# Designing an antibody Fv against a Hyphomicrobiales transcriptional regulator

The target was a transcriptional regulator from Hyphomicrobiales, or possibly one domain of it: MLYIGPMAKRHDTGLSLALKAMGTAEKLATELRITPQAVSQWEKVPLTRVFDVERATGISRHQLRPDFFGERPEAMA

The starting Fv, with its heavy chain (HC) and light chain (LC) each numbered sequentially, was: VH: EVQLVESGGGLVQPGGSLRLSCAASGFTDKIYILHWVRQAPGKGLEWVGLIIMGSGPVIYDPKFQDRATISADNSKNTAYLQMNSLRAEDTAVYYCARQVSLPLAYWGQGTLVTVSS VL: DIQMTQSPSSLSASVGDRVTITCRASRDIYKFLNWYQQKPGKAPKVLIYYAKRLQEGVPSRFSGSGSGTDYTLTISSLQPEDFATYYCLQTNTESLTFGQGTKVEIK

Computed backbone of the complex, before any changes:
């Protein structure tokens, strides 16, 4: 019927790290000065918010959006 | 103080190409989000795309994806917009704008591109 | 992608009038809505961001409101320097979308 992947695969790794660092979506939203609903609708940290999230959480842009920033600067990308 | 200066506009024939520059000065940050926005004469504002200066990621409006290239020379703190296969509809003033937190807070004064035969 | 419908496309008003401009998004944009003012021959200038936050240096007669899909810019008492074209911009998605603009003219 279907391929059973891990339940965690429905959550973006970078976003999950940011939420874990803050503890809740509500705390992240407070730190970013936006609504919890705005955070809750994210599937990934938006590229244009990545620096604000990095500053708020300490999670690097490379972890938040590896699809755009790649791994820590190993010079391949 | 932060300044953005666009250049490279001018007259081009349909089907041609051009490369616009956005030179940034007065920045203390080496990594920031820069947008390209255009405005046809008498018309509204239209978003073209963005680049993360200092790092390189780019996003385009899908309507430009096949014929626009946004890039940067970080040593010169300068972004570029290359447009190919130009048409009369591409006649516009082209702006660059720096995002600060949420808004596009700093804008250049624009450079005019005219596409006509 | 998100469409932004701005209304009216133009309006005529007198100094001292209350002016209201609206933007409607094709789906929820979670208050990621900015307002810009543009005078002829000049670059746009941000007035309001995140639906209702006043940019530093912008007069308090400008205010923003709204949530979900419907957003409003209000000028409480129009001044001579406020005759301009106004644009909304949604920034909820990674592809940004401007409204079509509203030209505010002297009556």
């Amino acid at each position: 019927m279907l391929y059973i992947g891990p339940m965690a695969k429905r959550h973006d790794t970078g976003l999950s790290l940011a939420l874990k660092a803050m503890g809740t979506a509500e705390k992240l939203a407070t730190e970013l000065r936006i609504t919890p609903q705005a955070v809750s609708q994210w599937e990934k940290v938006p590229l244009t918010r990545v620096f604000d999230v990095e500053r708020a959480t300490g999670i690097s842009r490379h972890q938040l959006r590896p699809d755009f920033f790649g791994e820590r600067p190993e010079a391949m990308a | 103080e932060v300044q953005l200066v666009e250049s490279g506009g001018g007259l081009v024939q349909p089907g041609g190409s051009l490369r616009l520059s956005c030179a940034a000065s007065g920045f203390t940050d080496k990594i920031y989000i820069l947008h390209w926005v255009r405005q046809a004469p008498g018309k509204g504002l239209e978003w073209v795309g963005l680049i993360i200066m200092g790092s390189g990621p780019v996003i385009y409006d899908p309507k430009f994806q096949d014929r626009a290239t946004i890039s940067a020379d970080n040593s010169k703190n300068t972004a570029y917009l290359q447009m190919n296969s130009l048409r009369a509809e591409d006649t516009a003033v082209y702006y660059c704008a720096r995002q600060v937190s949420l808004p596009l807070a700093y804008w250049g004064q624009g450079t005019l591109v005219t596409v006509s035969s | 992608d998100i469409q932004m419908t701005q209304s009216p496309s133009s309006l005529s008003a007198s100094v001292g009038d209350r002016v209201t401009i609206t933007c409607r998004a094709s789906r929820d944009i979670y208050k990621f809505l900015n307002w810009y003012q543009q005078k002829p021959g000049k670059a746009p200038k941000v007035l309001i961001y995140y639906a209702k936050r006043l940019q530093e240096g912008v007069p308090s007669r400008f205010s923003g409101s709204g949530s979900g899909t419907d957003y409003t810019l209000t000028i409480s008492s129009l001044q001579p320097e406020d005759f301009a074209t106004y644009y909304c911009l949604q920034t909820n998605t990674e592809s940004l979308t401007f409204g079509q603009g509203t030209k505010v003219e002297i009556k």

All structures and binding outcomes here were computed predictions, and none was checked by experiment.

## CDR-H2 and CDR-L3

Trial 1 changed HC proline 57 to alanine in CDR-H2, where the proline lay against target Phe68 and Phe69. The mutation was predicted to impair binding, so the starting design remained the incumbent. Alanine kept only the Phe68 contact, which suggested that the proline ring had supplied useful nonpolar surface or helped shape the loop.

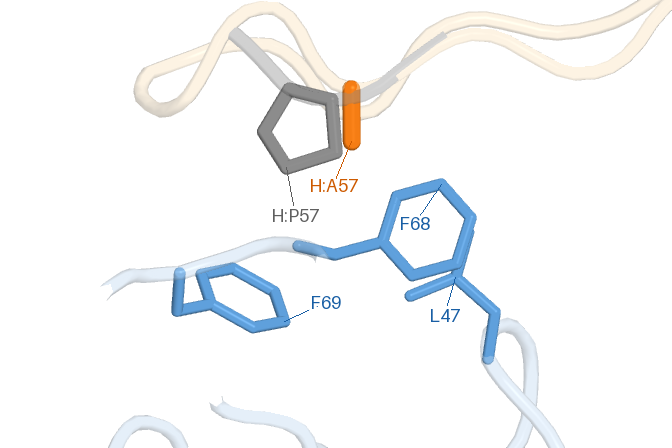
HC proline 57 (gray) to alanine (orange), with target Leu47, Phe68 and Phe69 in blue. In every panel, a dashed line is a polar contact in that particular model; only those that persist from model to model count as bonds in the text.

Trial 2 changed LC asparagine 92 to proline, replacing a CDR-L3 residue that hydrogen-bonded to target Gln41. The predicted loss was large, and the mutation was dropped. The model could no longer place the antibody reliably. Proline cannot donate a hydrogen bond and restricts the backbone, and either property may have been responsible.

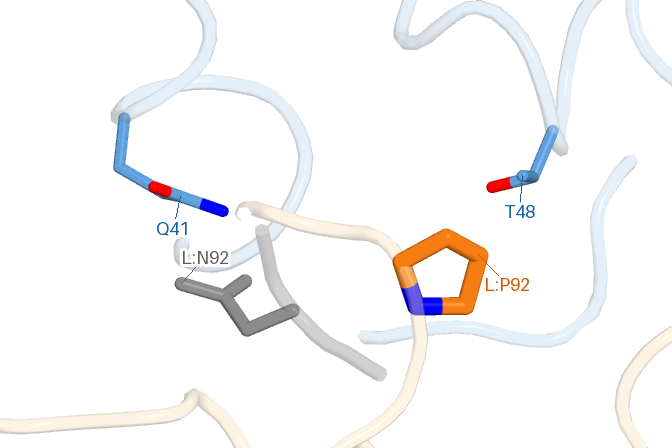
LC asparagine 92 to proline, overlaid on the earlier pose, with target Gln41 and Thr48.

In trial 3, the mutation was HC isoleucine 59 to phenylalanine, at a CDR-H2 site touching target Leu47 and Phe68. It came out behind the incumbent in the prediction. The ring reached the same two residues, so it probably added awkward bulk without finding a new partner.

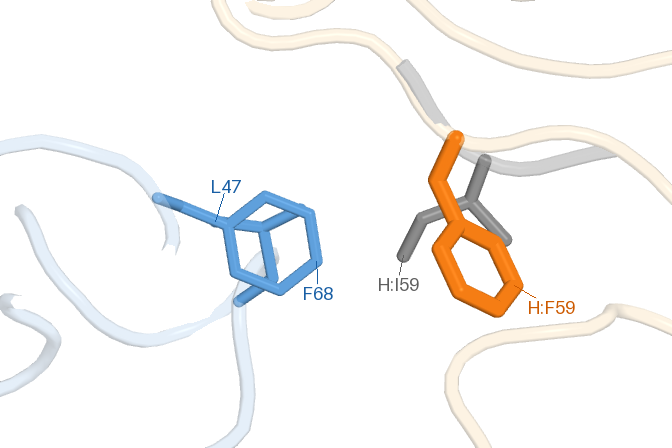
HC isoleucine 59 to phenylalanine, with target Leu47 and Phe68.

Trial 4 combined HC valine 58 to isoleucine with LC threonine 91 to aspartate. The valine, in CDR-H2, only grazed target Phe68, and the threonine, in CDR-L3, had no consistent target contact. The pair was predicted to improve binding, and both mutations entered the incumbent.

HC Ile58 still only grazed the target, whereas LC Asp91 formed a salt bridge and a backbone hydrogen bond with target Arg49. In CDR-H3, HC Leu102 lost contact with that arginine, and HC Ser101 gained a hydrogen bond to target Asp52. Charge pairing was a plausible explanation, but neither mutation was tested alone.

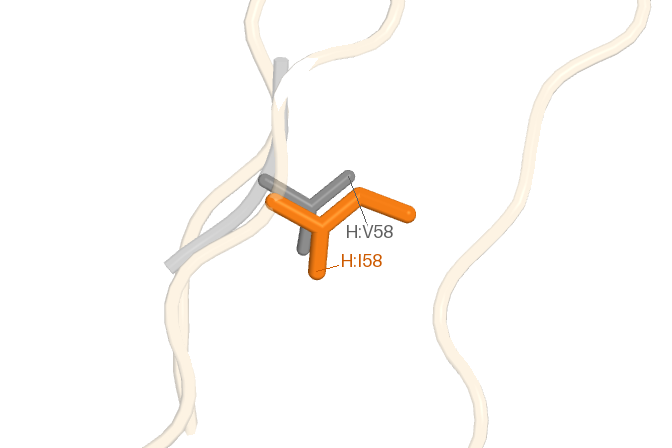
HC valine 58 to isoleucine, with no target residue near enough to draw.

## CDR-L1 and CDR-H3

Trial 5 changed LC phenylalanine 32 to leucine in CDR-L1, where the ring rested against target Ile34, Ala38 and Arg49. By the model, this variant was far less likely to bind than the incumbent. Leucine retained only Ile34, apparently lacking the broad, flat surface needed to span all three.

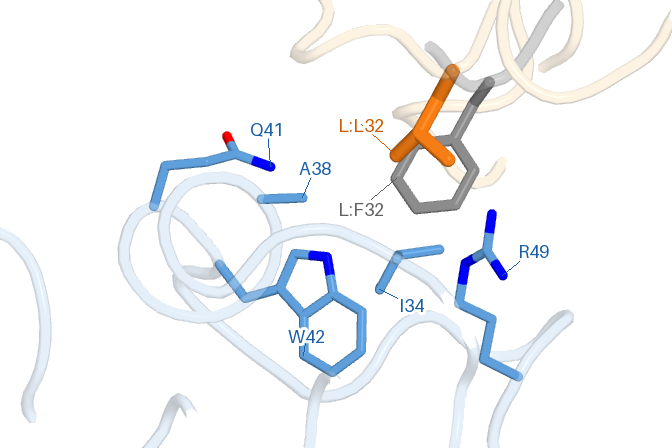
LC phenylalanine 32 to leucine, with target Ile34, Ala38, Gln41, Trp42 and Arg49.

Trial 6 paired HC serine 101 to glutamate with LC tyrosine 30 to aspartate. The serine hydrogen-bonded to target Asp52, while the CDR-L1 tyrosine lay along a target helix at Gln37, Ala38 and Gln41. Predicted binding was essentially unchanged, and neither mutation was kept.

HC Glu101 formed a salt bridge with target Arg55 but sat close to the like charge of Asp52, and LC Asp30 touched only target Ala38. The pose shifted, bringing HC Asp29 and Ile31 to target Arg61 and moving Ile31 from target Phe51 to Phe69, while some HC packing on target Leu47 and Thr48 disappeared. These gains and losses may have cancelled.

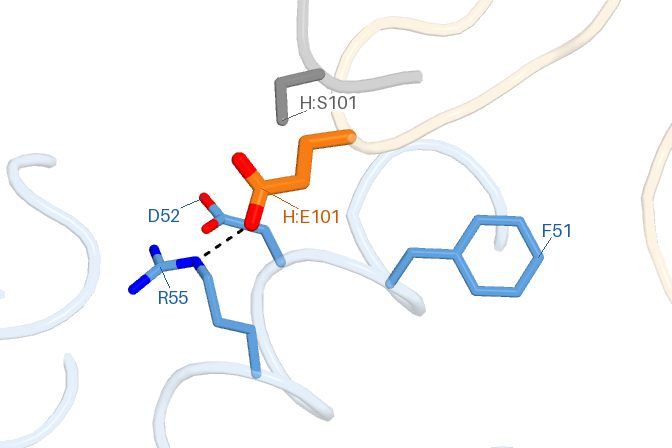
HC serine 101 to glutamate, with target Phe51, Asp52 and Arg55.

Trial 7 changed LC phenylalanine 32 to tyrosine, adding a hydroxyl to the ring that met target Ile34, Ala38 and Arg49. The variant fell far behind in the prediction, and no dependable binding geometry emerged. Taken with the leucine result, this suggested a snug site that suited an aromatic ring but had no room or partner for a polar tip.

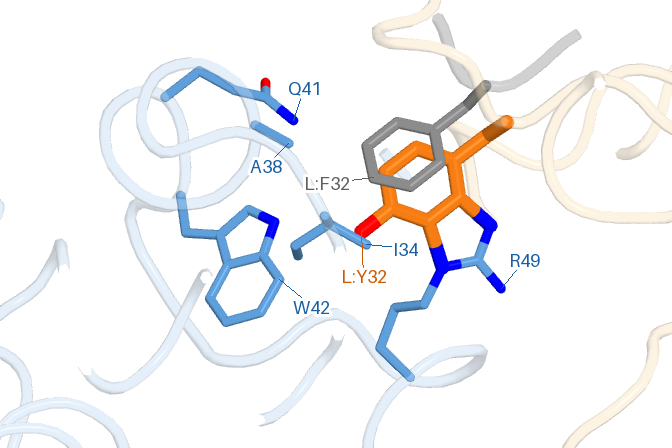
LC phenylalanine 32 to tyrosine, with target Ile34, Ala38, Gln41, Trp42 and Arg49.

## Around target Leu47, Arg49 and Phe51

Trial 8 changed HC isoleucine 52 to phenylalanine, at a CDR-H2 position contacting target Leu47 and Phe51. The prediction put it level with the incumbent, which stayed. The ring kept both contacts and added target Val50 and Phe69, but HC Ile59 lost target Phe68, perhaps offsetting the extra packing.

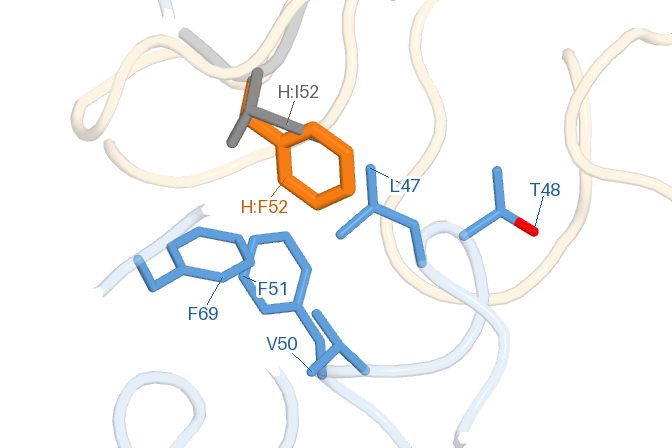
HC isoleucine 52 to phenylalanine, with target Leu47, Thr48, Val50, Phe51 and Phe69.

In trial 9, changing LC aspartate 91 to glutamate lengthened the side chain paired with target Arg49. Modelled binding hardly moved, and aspartate was retained. Glutamate made no lasting target contact, while HC Leu102 returned to the arginine. Either that packing compensated, or the salt bridge mattered less than trial 4 had suggested.

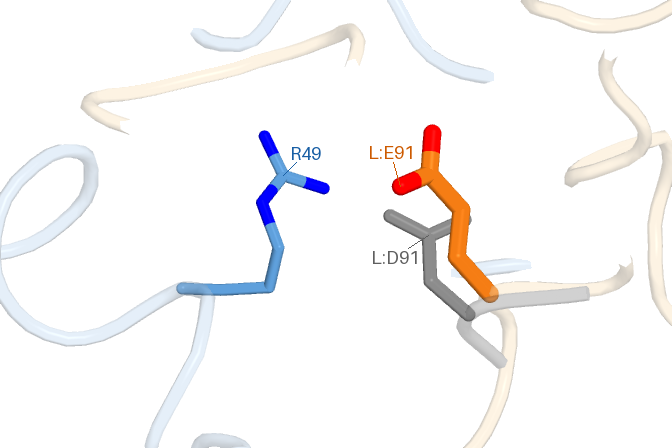
LC aspartate 91 to glutamate, with target Arg49.

Trial 10 joined HC isoleucine 33 to phenylalanine with LC asparagine 92 to lysine. The CDR-H1 isoleucine touched target Thr48, and the asparagine hydrogen-bonded to target Gln41. The result was a predicted loss, and both were discarded. HC Phe33 added target Leu47 and Phe51, and LC Lys92 preserved the hydrogen bond, so the contacts neither explained the loss nor singled out one mutation.

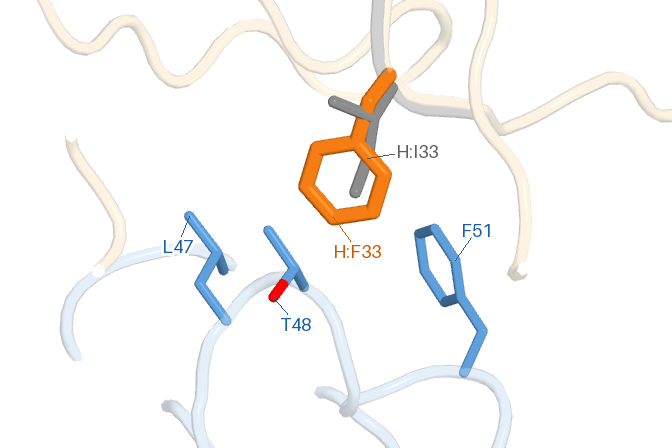
HC isoleucine 33 to phenylalanine, with target Leu47, Thr48 and Phe51.

Trial 11 changed HC isoleucine 59 to proline, removing the side chain that met target Leu47 and Phe68. By the model, the variant was about as likely to bind, and the incumbent stood. Proline had no stable target contact, but HC Ile33 moved from target Thr48 to Leu47, HC Leu50 joined it there, and HC Ile52 reached target Phe68. Neighbors seemed able to cover for a smaller residue at this site more easily than they had accommodated phenylalanine.

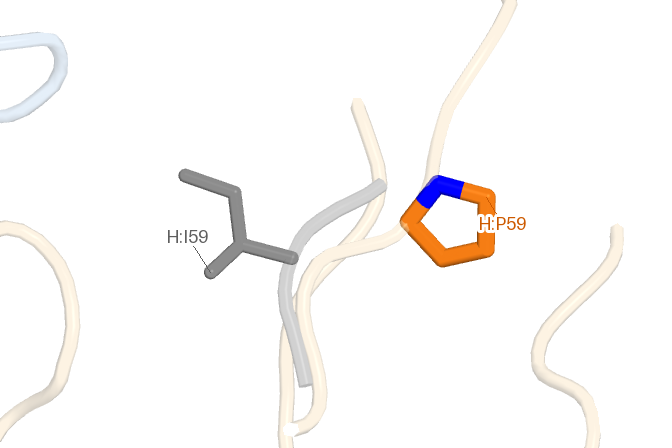
HC isoleucine 59 to proline, with the old binder overlaid on the new pose and no target residue near enough to draw.

## CDR-L2 and CDR-L3

Trial 12 combined LC tyrosine 50 to serine with LC asparagine 92 to proline. The CDR-L2 tyrosine leaned on target Ile34 and hydrogen-bonded to the backbone of target Thr35, while the asparagine bonded to target Gln41. The pair was predicted to impair binding severely and was not kept. The model found no convincing placement for the antibody. Because the proline alone had done the same in trial 2, the effect of the serine could not be judged.

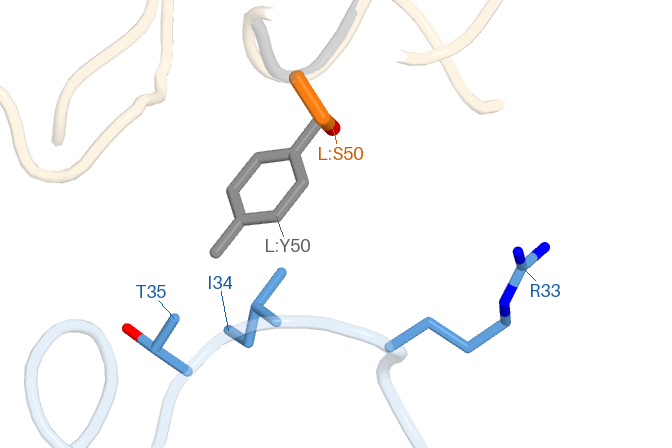
LC tyrosine 50 to serine, overlaid on the earlier pose, with target Arg33, Ile34 and Thr35.

## CDR-H1 and CDR-H2

Trial 13 changed HC isoleucine 31 to threonine in CDR-H1, where the isoleucine sat against target Phe51. The variant came out ahead in the prediction and became the incumbent. Threonine touched the same residue, so the contacts offered no explanation, although a smaller, more polar side chain may have suited a partly exposed site.

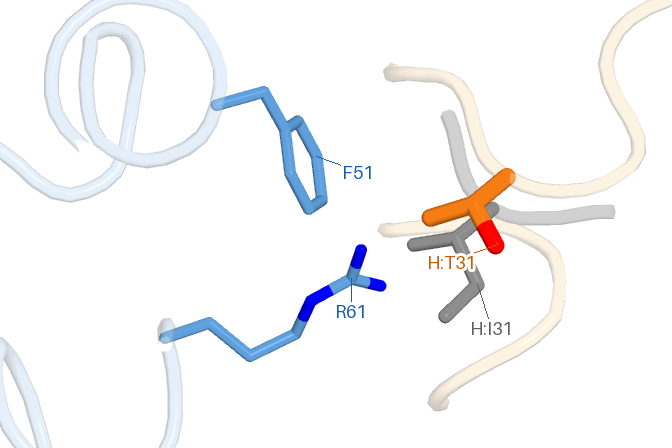
HC isoleucine 31 to threonine, with target Phe51 and Arg61.

Trial 14 changed HC isoleucine 52 to proline. In this incumbent, the isoleucine contacted target Leu47, Phe51 and Phe69. The mutation gave a predicted gain and was carried forward.

The pose shifted, and the proline settled against target Phe68 and Phe69. HC Asp29 formed a salt bridge with target Arg61, and HC Thr31 left target Phe51 and hydrogen-bonded to that arginine through its backbone. HC Ile33 traded target Thr48 for Leu47, while HC Ser55 lost target Phe69. Since phenylalanine had reached more residues without a predicted benefit, proline probably helped by reseating the loops.

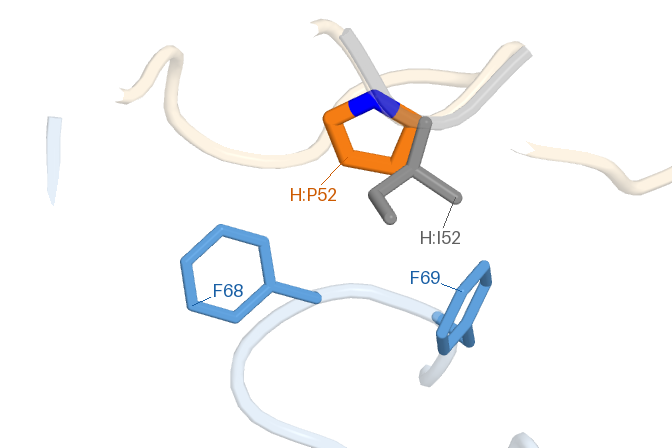
HC isoleucine 52 to proline, with the old binder overlaid on the new pose beside target Phe68 and Phe69.

Trial 15 made two CDR-H2 mutations, HC leucine 50 to tyrosine and HC serine 55 to threonine. The leucine only brushed target Leu47, and the serine no longer had a regular partner. A large predicted loss followed, leaving the incumbent in place. HC Tyr50 pressed against target Leu47 and Thr48, HC Thr55 skimmed target Phe69, and HC Pro52 lost target Phe68. The bulky tyrosine may have disturbed the fit, though the two mutations were never separated.

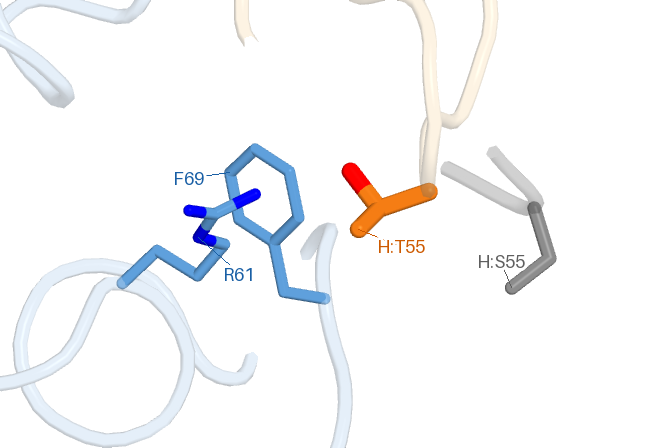
HC serine 55 to threonine, with the old binder overlaid on the new pose beside target Arg61 and Phe69.

## The whole interface

The best design came from trial 14 and carried HC Thr31, HC Pro52, HC Ile58 and LC Asp91. It came out far ahead of the starting design in the prediction, with a confidently modelled interface.

Its sequence was: VH: EVQLVESGGGLVQPGGSLRLSCAASGFTDKTYILHWVRQAPGKGLEWVGLIPMGSGPIIYDPKFQDRATISADNSKNTAYLQMNSLRAEDTAVYYCARQVSLPLAYWGQGTLVTVSS VL: DIQMTQSPSSLSASVGDRVTITCRASRDIYKFLNWYQQKPGKAPKVLIYYAKRLQEGVPSRFSGSGSGTDYTLTISSLQPEDFATYYCLQDNTESLTFGQGTKVEIK

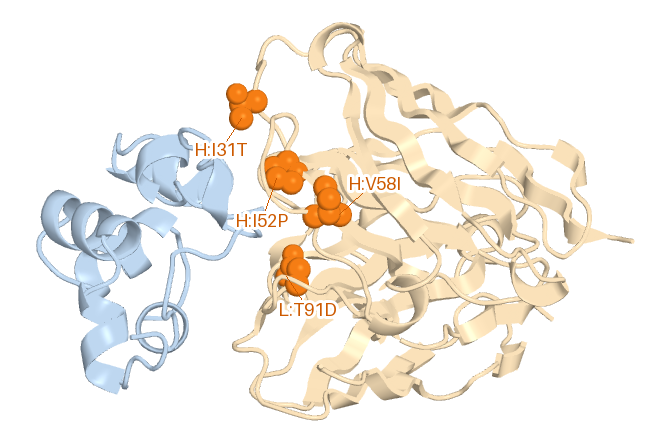
The final complex, with the target pale blue, the binder pale orange and the mutated side chains as orange spheres.

On the light chain, the predictions favored phenylalanine at LC 32, against target Ile34, Ala38 and Arg49, and a hydrogen-bonding residue such as asparagine at LC 92, facing target Gln41. LC Tyr30 and Tyr50 supplied further aromatic packing, though neither was tested alone. The acidic LC Asp91 and Glu94 met target Arg49 and Arg65, respectively, but the first salt bridge appeared dispensable and the second went untested.

On the heavy chain, the predictions favored compact nonpolar residues, namely HC Ile33, Pro52 and Pro57, over the patch formed by target Leu47, Phe51, Phe68 and Phe69. Polar contacts bordered this patch, with HC Asp29 and the backbone of HC Thr31 engaging target Arg61, and HC Ser101 engaging target Asp52.

The model argued against leucine or tyrosine at LC 32, proline at LC 92, alanine at HC 57 and phenylalanine at HC 59. It also disfavored the pairs that put aromatic rings at HC 33 or HC 50. No variant that added an aromatic ring against the target's hydrophobic patch was predicted to improve binding.